# Antibody Fv variants against a RusA family endodeoxyribonuclease

The target is a RusA family crossover junction endodeoxyribonuclease from Corynebacterium. The site is rich in lysine and consists mostly of loops, with some helical residues.

Target sequence: MTEPPISFFTEGKPAPQGSKNAYKCGNRVLLVEASKKLPAWRTAVKNEASQHIHTPQQGPISLTLTFHLPRPKTLPKKIIHMIKKPDLDKLIRSTCDALTGVAYIDDNQINQITAQKIYTPKGTPPGCHITINRTPEPTRR

Starting Fv: VH: QVQLVQSGAEVKKPGASVKVSCKASGYTFTSDDMVWVRQAPGQGLEWMGDLIPSNGKTFYSENFKGRVTMTRDTSTSTVYMELSSLRSEDTAVYYCAREDYDSDSLDHWGQGTLVTVSS VL: DIQMTQSPSSLSASVGDRVTITCQASQDTENDLSWYQQKPGKAPKLLIYYADDLEDGVPSRFSGSGSGQDYTLTISSLQPEDFATYYCLQNWFYTSTFGQGTKLEIK

Folding the sequences together gives this model.
Amino acid sequence: MTEPPISFFTEGKPAPQGSKNAYKCGNRVLLVEASKKLPAWRTAVKNEASQHIHTPQQGPISLTLTFHLPRPKTLPKKIIHMIKKPDLDKLIRSTCDALTGVAYIDDNQINQITAQKIYTPKGTPPGCHITINRTPEPTRR
Amino acid sequence: QVQLVQSGAEVKKPGASVKVSCKASGYTFTSDDMVWVRQAPGQGLEWMGDLIPSNGKTFYSENFKGRVTMTRDTSTSTVYMELSSLRSEDTAVYYCAREDYDSDSLDHWGQGTLVTVSS
Amino acid sequence: DIQMTQSPSSLSASVGDRVTITCQASQDTENDLSWYQQKPGKAPKLLIYYADDLEDGVPSRFSGSGSGQDYTLTISSLQPEDFATYYCLQNWFYTSTFGQGTKLEIK
Repeated sequence: MTEPPISFFTEGKPAPQGSKNAYKCGNRVLLVEASKKLPAWRTAVKNEASQHIHTPQQGPISLTLTFHLPRPKTLPKKIIHMIKKPDLDKLIRSTCDALTGVAYIDDNQINQITAQKIYTPKGTPPGCHITINRTPEPTRR
Repeated sequence: QVQLVQSGAEVKKPGASVKVSCKASGYTFTSDDMVWVRQAPGQGLEWMGDLIPSNGKTFYSENFKGRVTMTRDTSTSTVYMELSSLRSEDTAVYYCAREDYDSDSLDHWGQGTLVTVSS
Repeated sequence: DIQMTQSPSSLSASVGDRVTITCQASQDTENDLSWYQQKPGKAPKLLIYYADDLEDGVPSRFSGSGSGQDYTLTISSLQPEDFATYYCLQNWFYTSTFGQGTKLEIK
């Protein structure tokens, strides 16, 4: 018996999280300027998730993430697929990091992710649909 | 029909403070950030900082070293920028601009407020 | 702070010319870059956002390109009303940064 999945929509503008740690690279120190967009997105995810999840889940976690990114007004209606920045893998990273400590204790619990990014449907805000459940157990034979 | 209407020109002495207002209309005031930009005579645009109207949180340019304070009044849809310890190099046109949430860009600008600092 | 370097600082061109203006960031700005046009005595006007998205109501002769640290504004066929000063803005980091501007003048 698996618990029912938890689904919610986080309103906000999804922000990418780079993997670069620039203050010690080779034989010089690089300073990386902090982005205000990333904390805003992480806070939106954390706040919304906290309304639906009161105790972090333990065990294996499956995530489904559908990012809604703003559609330019001048983009022709025939253009369906969102194939511009921000990069999907960086959006996954920022969102999974924000869910840590709220939906699950450690992001190493996540063993399945299904994700996509789309242009926001007309009349809906940008954000991310997030579904969290336990990873299904393999069928025994 | 988004409009940003700023307060009128100011003449100040060095060491004084100035507070410029920016009244927004034609959109939901709390849905987009408000940005302040200045332009000294014959110079380029300089970002001063921004304010999130829904909670009042601000981010300021390091160039103003704690001299700038931005506030808002949600009941009047108005944002304020106060610059203290004025110097002659603070003579500029001060703009408010709406940072559109979706495009992350300054899509509407106020008319500008000239602040002149002279002894 | 992020440095935004525009090139050239000024440019002379004739009506009908193709013009390019570049903006280089000191760090990757995740394509969170916009372009503005300013005429004397007026507030700036948004042209392009997210590096290459055209603002509504802006003529299609304006286009943006680039990614990461290097961005370009192109005017494909210059019109008399296009003589102005152009600015880029990065808006990815806590501190936003304008380029120093490019003045486009009639030849």

All structures and binding outcomes here are computed predictions, not measurements. Numbering runs sequentially along each chain, and antibody residues are marked VH or VL. Each mutant is compared with the parent sequence, the best design up to that point.

## Mutant 1

Combining VL Y49Q, Y50Q and W92M is computed to be strongly unfavorable. In the parent sequence, framework VL Y49 grazes target P72 and K73, and VL Y50 in CDR-L2 hydrogen-bonds to K13. VL W92 in CDR-L3 rests against target A15, P16, S35 and K37. Three aromatic rings go at once, and the mutant cannot be placed reliably, so their contributions remain unresolved.

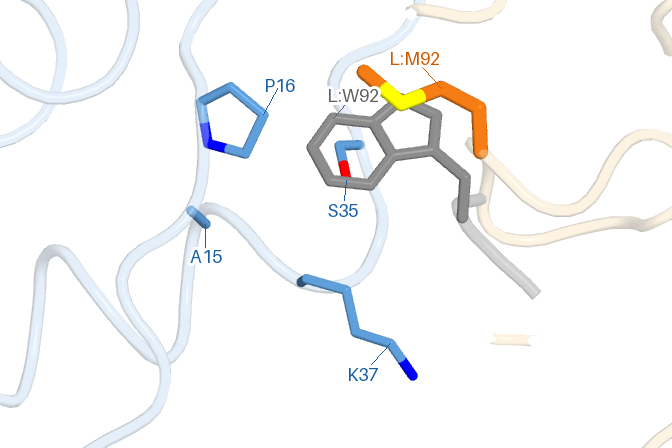
VL W92M near target A15, P16, S35 and K37, with the old side chain gray, the new one orange and target residues blue. These views use one predicted model apiece and draw its polar contacts as dashes; a bond that most other predictions lack is treated as absent in the text.

## Mutant 2

With VH D104V, VL D56L and VL Y94G, the Fv is predicted to bind far worse. VH D104 in CDR-H3 forms salt bridges with target K13 and K37, which valine cannot make. VL D56 lies against target K73, and VL Y94 against A34, S35 and K36. No dependable pose emerges, but lost charge and lost surface are plausible costs.

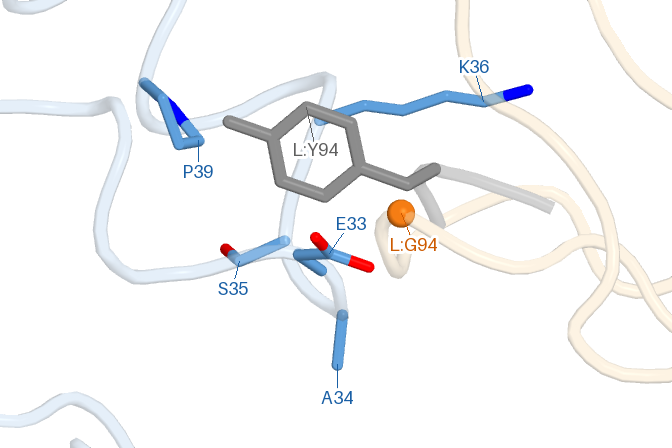
VL Y94G beside target A34, S35 and K36.

## Mutant 3

VH D102V, VL D56E and VL F93M together rank far worse. The original residues contact target P70, K73 and A34, respectively. The mutant's placement is uncertain, and these contacts alone do not explain so large an effect.

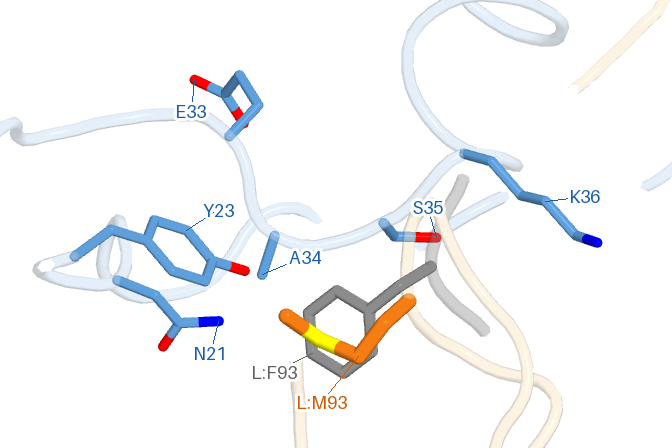
VL F93M near target E33, A34 and S35.

## Mutant 4

For VL N31D, W92E and S96V, the predicted effect is positive. VL E92 gives up the tryptophan's contacts with target A15 and P16, but forms a salt bridge with K37 and hydrogen bonds with S35 and the K36 backbone. VL D31 in CDR-L1 stays against target K85, and VL V96 remains marginal to K36.

Salt bridges also shift: VL D32 gains one with target K37, while VH D50 and E99 lose theirs with K36 and K37, respectively. Added negative charge plausibly suits these lysines, although no change is isolated. This mutant becomes the parent sequence.

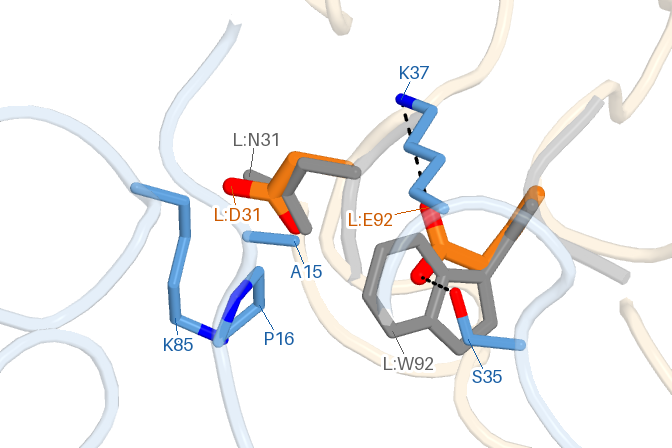
VL W92E and N31D with target P16, S35, K37 and K85.

## Mutant 5

The mutant carrying VH Y101H, VL Y50E and VL Y94F ranks worse. VH Y101 hydrogen-bonds with target K13 and lies against it, whereas histidine makes only slight contact. VL E50 trades hydrogen bonds to target K13 and K84 for a salt bridge with K13, and VL F94 keeps the K36 contact. The new charge pair may not repay what the tyrosines supply around K13.

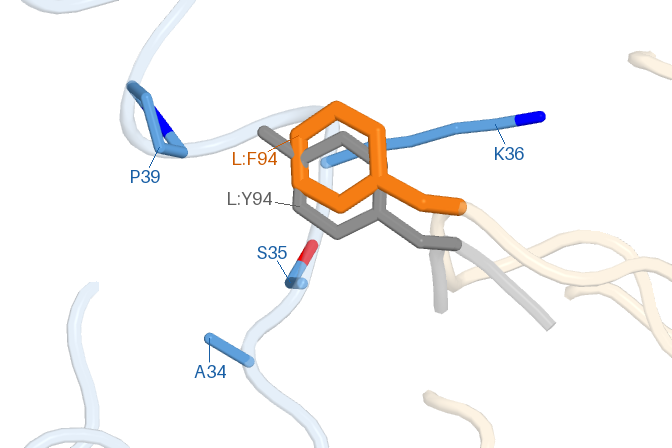
VL Y94F alongside target A34, S35 and K36.

## Mutant 6

Introducing VH D102E, VL L54I and VL N91R is computed to be unfavorable. VH E102 still meets target P70, and VL I54 keeps the backbone hydrogen bond to T74. In CDR-L3, VL R91 replaces a hydrogen bond to target K36 with a positive charge close to that lysine. Repulsion is a likely cost, even though VH D33 and E99 gain salt bridges with K36.

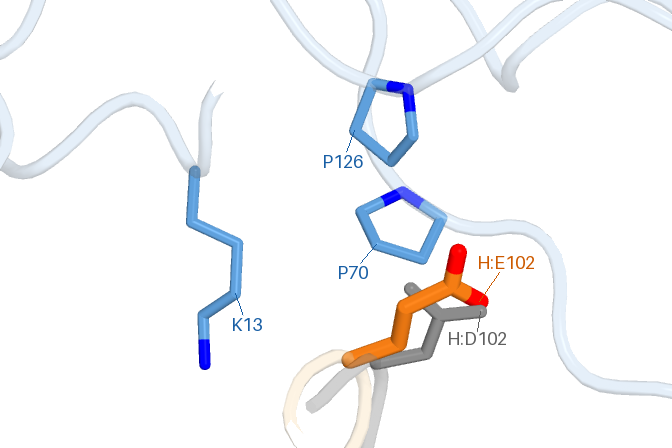
VH D102E with target K13, P70 and P126.

## Mutant 7

VH Y101D, VL D53K and VL N91L have a large negative predicted effect. In the parent sequence, VH Y101 engages target K13, VL D53 pairs with K84, and VL N91 hydrogen-bonds to K36. The model finds no convincing arrangement for the mutant. Reversing the charge facing K84 and removing a polar partner of K36 could both contribute.

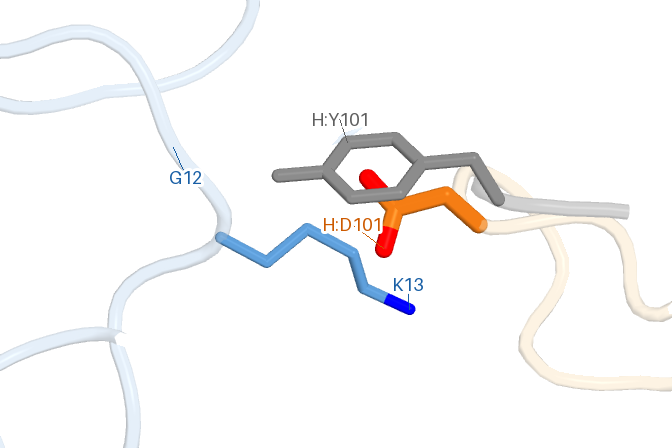
VH Y101D, laid onto the parent sequence's pose, near target G12 and K13.

## Mutant 8

With VH S31K, VH S105G and VL Y94E, the Fv is predicted to bind better. Neither VH position contacts the target consistently, before or after. VL E94 keeps the contact with target K36 and regains the starting design's backbone hydrogen bond with A34.

VH D50 recovers its salt bridge with target K36, and the VH D102 and VL N91 backbones gain hydrogen bonds to K13 and K37, respectively. VL E92 loses its S35 contacts and its packing against K37. Glutamate may suit the positive surroundings of VL 94, but indirect effects of the VH changes cannot be excluded. This mutant is the new parent sequence.

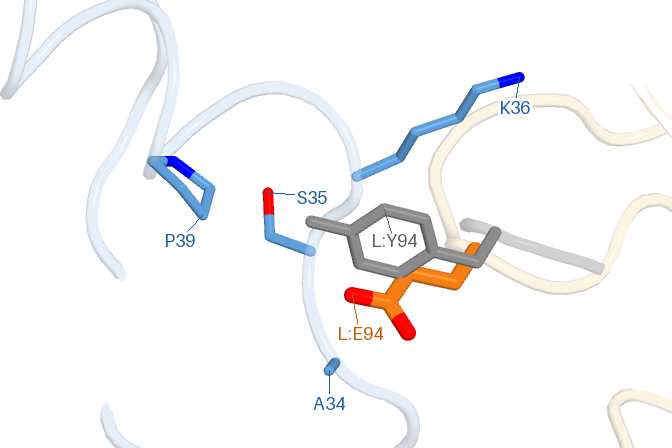
VL Y94E next to target A34, S35 and K36.

## Mutant 9

The combination of VL Y49I, D52W and E94Y ranks far worse. In CDR-L2, VL W52 lies against target P72, L75 and K84, but forfeits the aspartate's salt bridge with K84. VL Y94 loses the backbone bond with target A34, and VL I49 has no persistent contact. VH Y101 and D102 also lose hydrogen bonds to target K13. The added hydrophobic surface apparently fails to offset these polar losses.

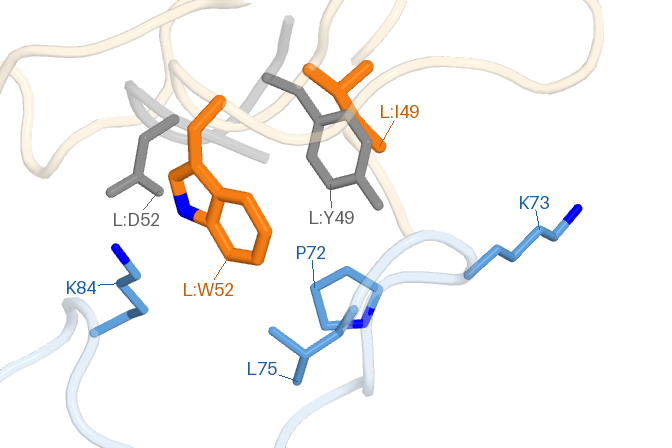
VL D52W and Y49I by target P72, K73, L75 and K84.

## Mutant 10

VL Y49I, E92Q and E94V are together computed to be highly unfavorable. VL Q92 loses the backbone hydrogen bond with target K36 and only brushes S35 and K36. VL V94 retains its A34 and K36 contacts, while VL I49 drops out of contact and VL F93 leaves A34. Removing two negative charges near target K36 and K37 may matter, but Y49I, shared with mutant 9, could also be responsible.

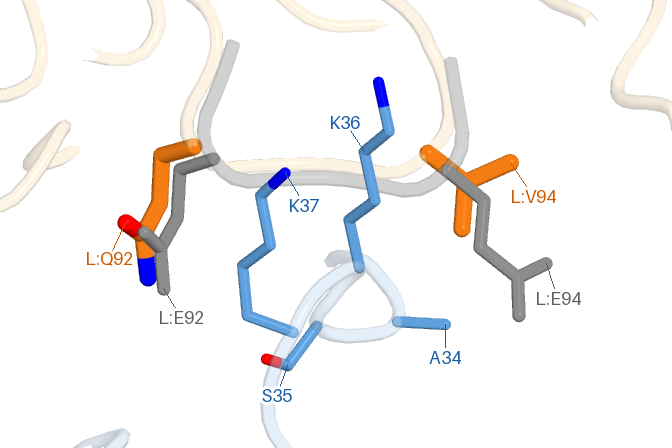
VL E94V and E92Q along target A34, S35, K36 and K37.

## Mutant 11

For VH D104A, VL D28N and VL D31Q, predicted binding is much worse. VH D104 bridges target K13 and K37, VL D31 contacts K85, and VL D28 sits at that lysine's fringe. No trustworthy pose is obtained. All three changes remove a carboxylate, which suggests that attraction to the lysines is important.

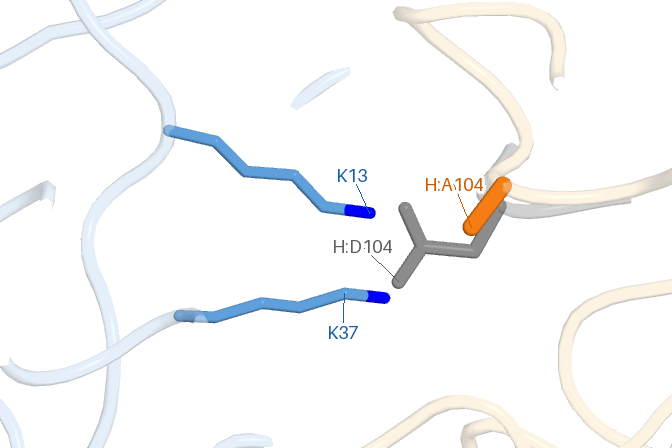
VH D104A with target K13 and K37.

## Mutant 12

The Fv with VH S103E, VL E30D and VL D52E ranks far worse. The shorter VL D30 pairs with target K85 instead of K90, and the longer VL E52 loses the salt bridge with K84. VL Y50 also loses its backbone bond to K84. VH E103 makes no lasting contact, where serine skims target K13. Because the mutant is more acidic overall, the result suggests that carboxylate placement matters beyond net charge.

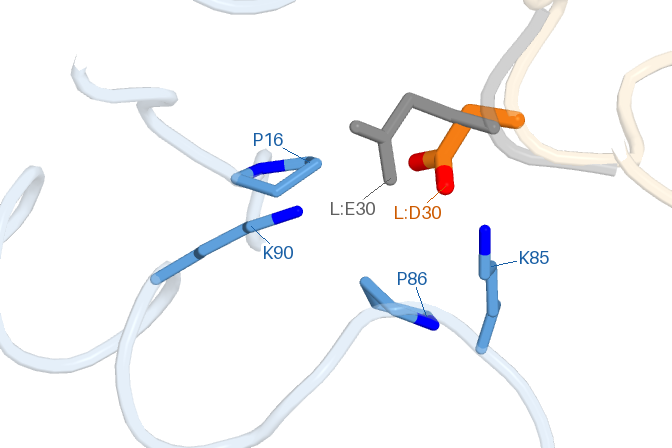
VL E30D near target P16, K85 and K90.

## Mutant 13

The predicted effect of VH Y101R, VL D56N and VL E92D is strongly negative. Arginine would put a positive charge where VH Y101 meets target K13. The other changes neutralize the residue beside target K73 and shorten the one whose backbone bonds to K36. The binding mode is unresolved, so repulsion at K13 is only a candidate explanation.

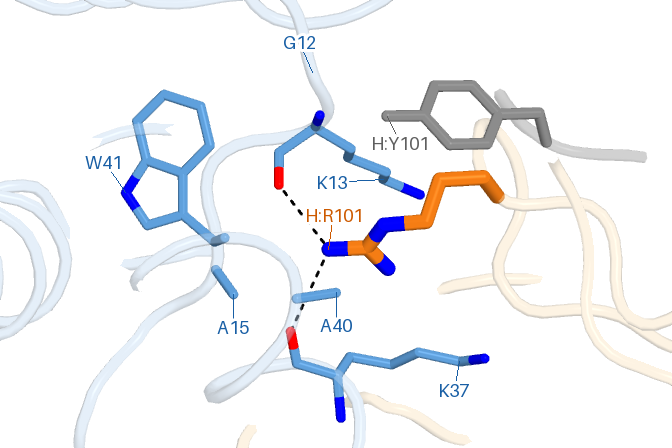
VH Y101R near target G12, K13 and K37.

## Mutant 14

With VL Y49E, D53E and F93P, the Fv is predicted to bind far worse. VL Y49 borders target P72 and K73, VL D53 contacts P72 and pairs with K84, and VL F93 rests on E33 and A34. No credible pose results. Proline might distort CDR-L3 between the backbone hydrogen bonds of VL E92 and E94, and a longer acid might miss K84.

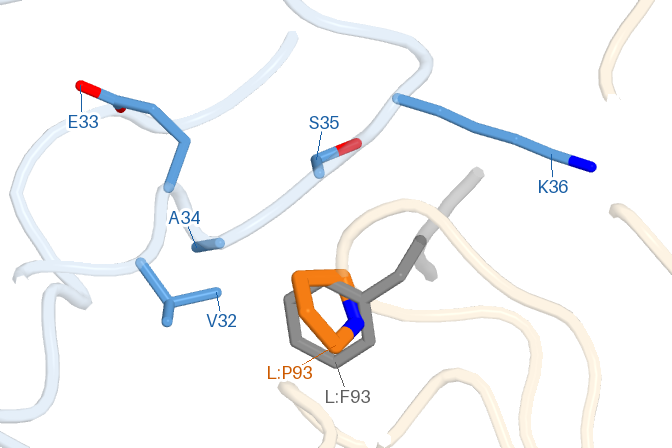
VL F93P beside target V32, E33 and A34.

## Final design and target preferences

Mutant 8 is the best design overall and ranks far better than the start, with moderate confidence in its modeled interface. It carries VH S31K and S105G, and VL N31D, W92E, Y94E and S96V.

Final Fv: VH: QVQLVQSGAEVKKPGASVKVSCKASGYTFTKDDMVWVRQAPGQGLEWMGDLIPSNGKTFYSENFKGRVTMTRDTSTSTVYMELSSLRSEDTAVYYCAREDYDSDGLDHWGQGTLVTVSS VL: DIQMTQSPSSLSASVGDRVTITCQASQDTEDDLSWYQQKPGKAPKLLIYYADDLEDGVPSRFSGSGSGQDYTLTISSLQPEDFATYYCLQNEFETVTFGQGTKLEIK

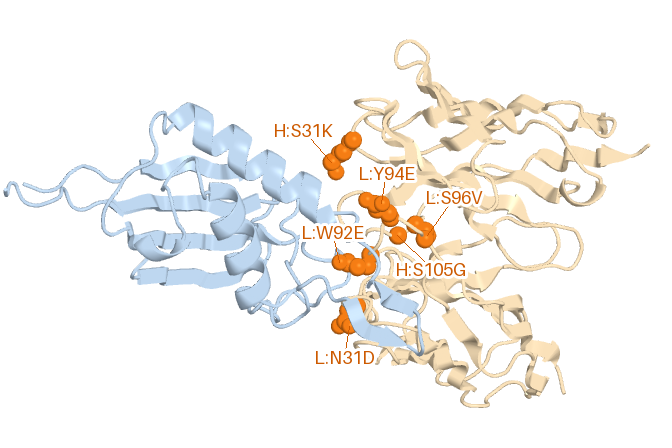
The final complex, with the target pale blue, the Fv pale orange and side chains that differ from the start as orange spheres.

The predictions favor well-placed acids facing the target's lysines. VH D104 pairs with K13 and K37, VH D50 and E99 with K36, and VL D32 with K37. VL D52 and D53 pair with K84, VL E30 pairs with K90, and VL D31 contacts K85.

In CDR-L3, the favored sequence has glutamate at VL 92 and 94, whose backbones bond to target K36 and A34. It keeps VL N91 as a polar neighbor of K36 and K37. Aromatic residues remain at VH Y101 and VL Y50 around target K13, and at VL F93 against E33 and A34.

The predictions argue against placing positive charge beside the lysines, neutralizing or resizing the acids that form salt bridges, and replacing the tyrosines at K13. Every mutant combines several changes, so these preferences are inferred from combinations rather than established position by position.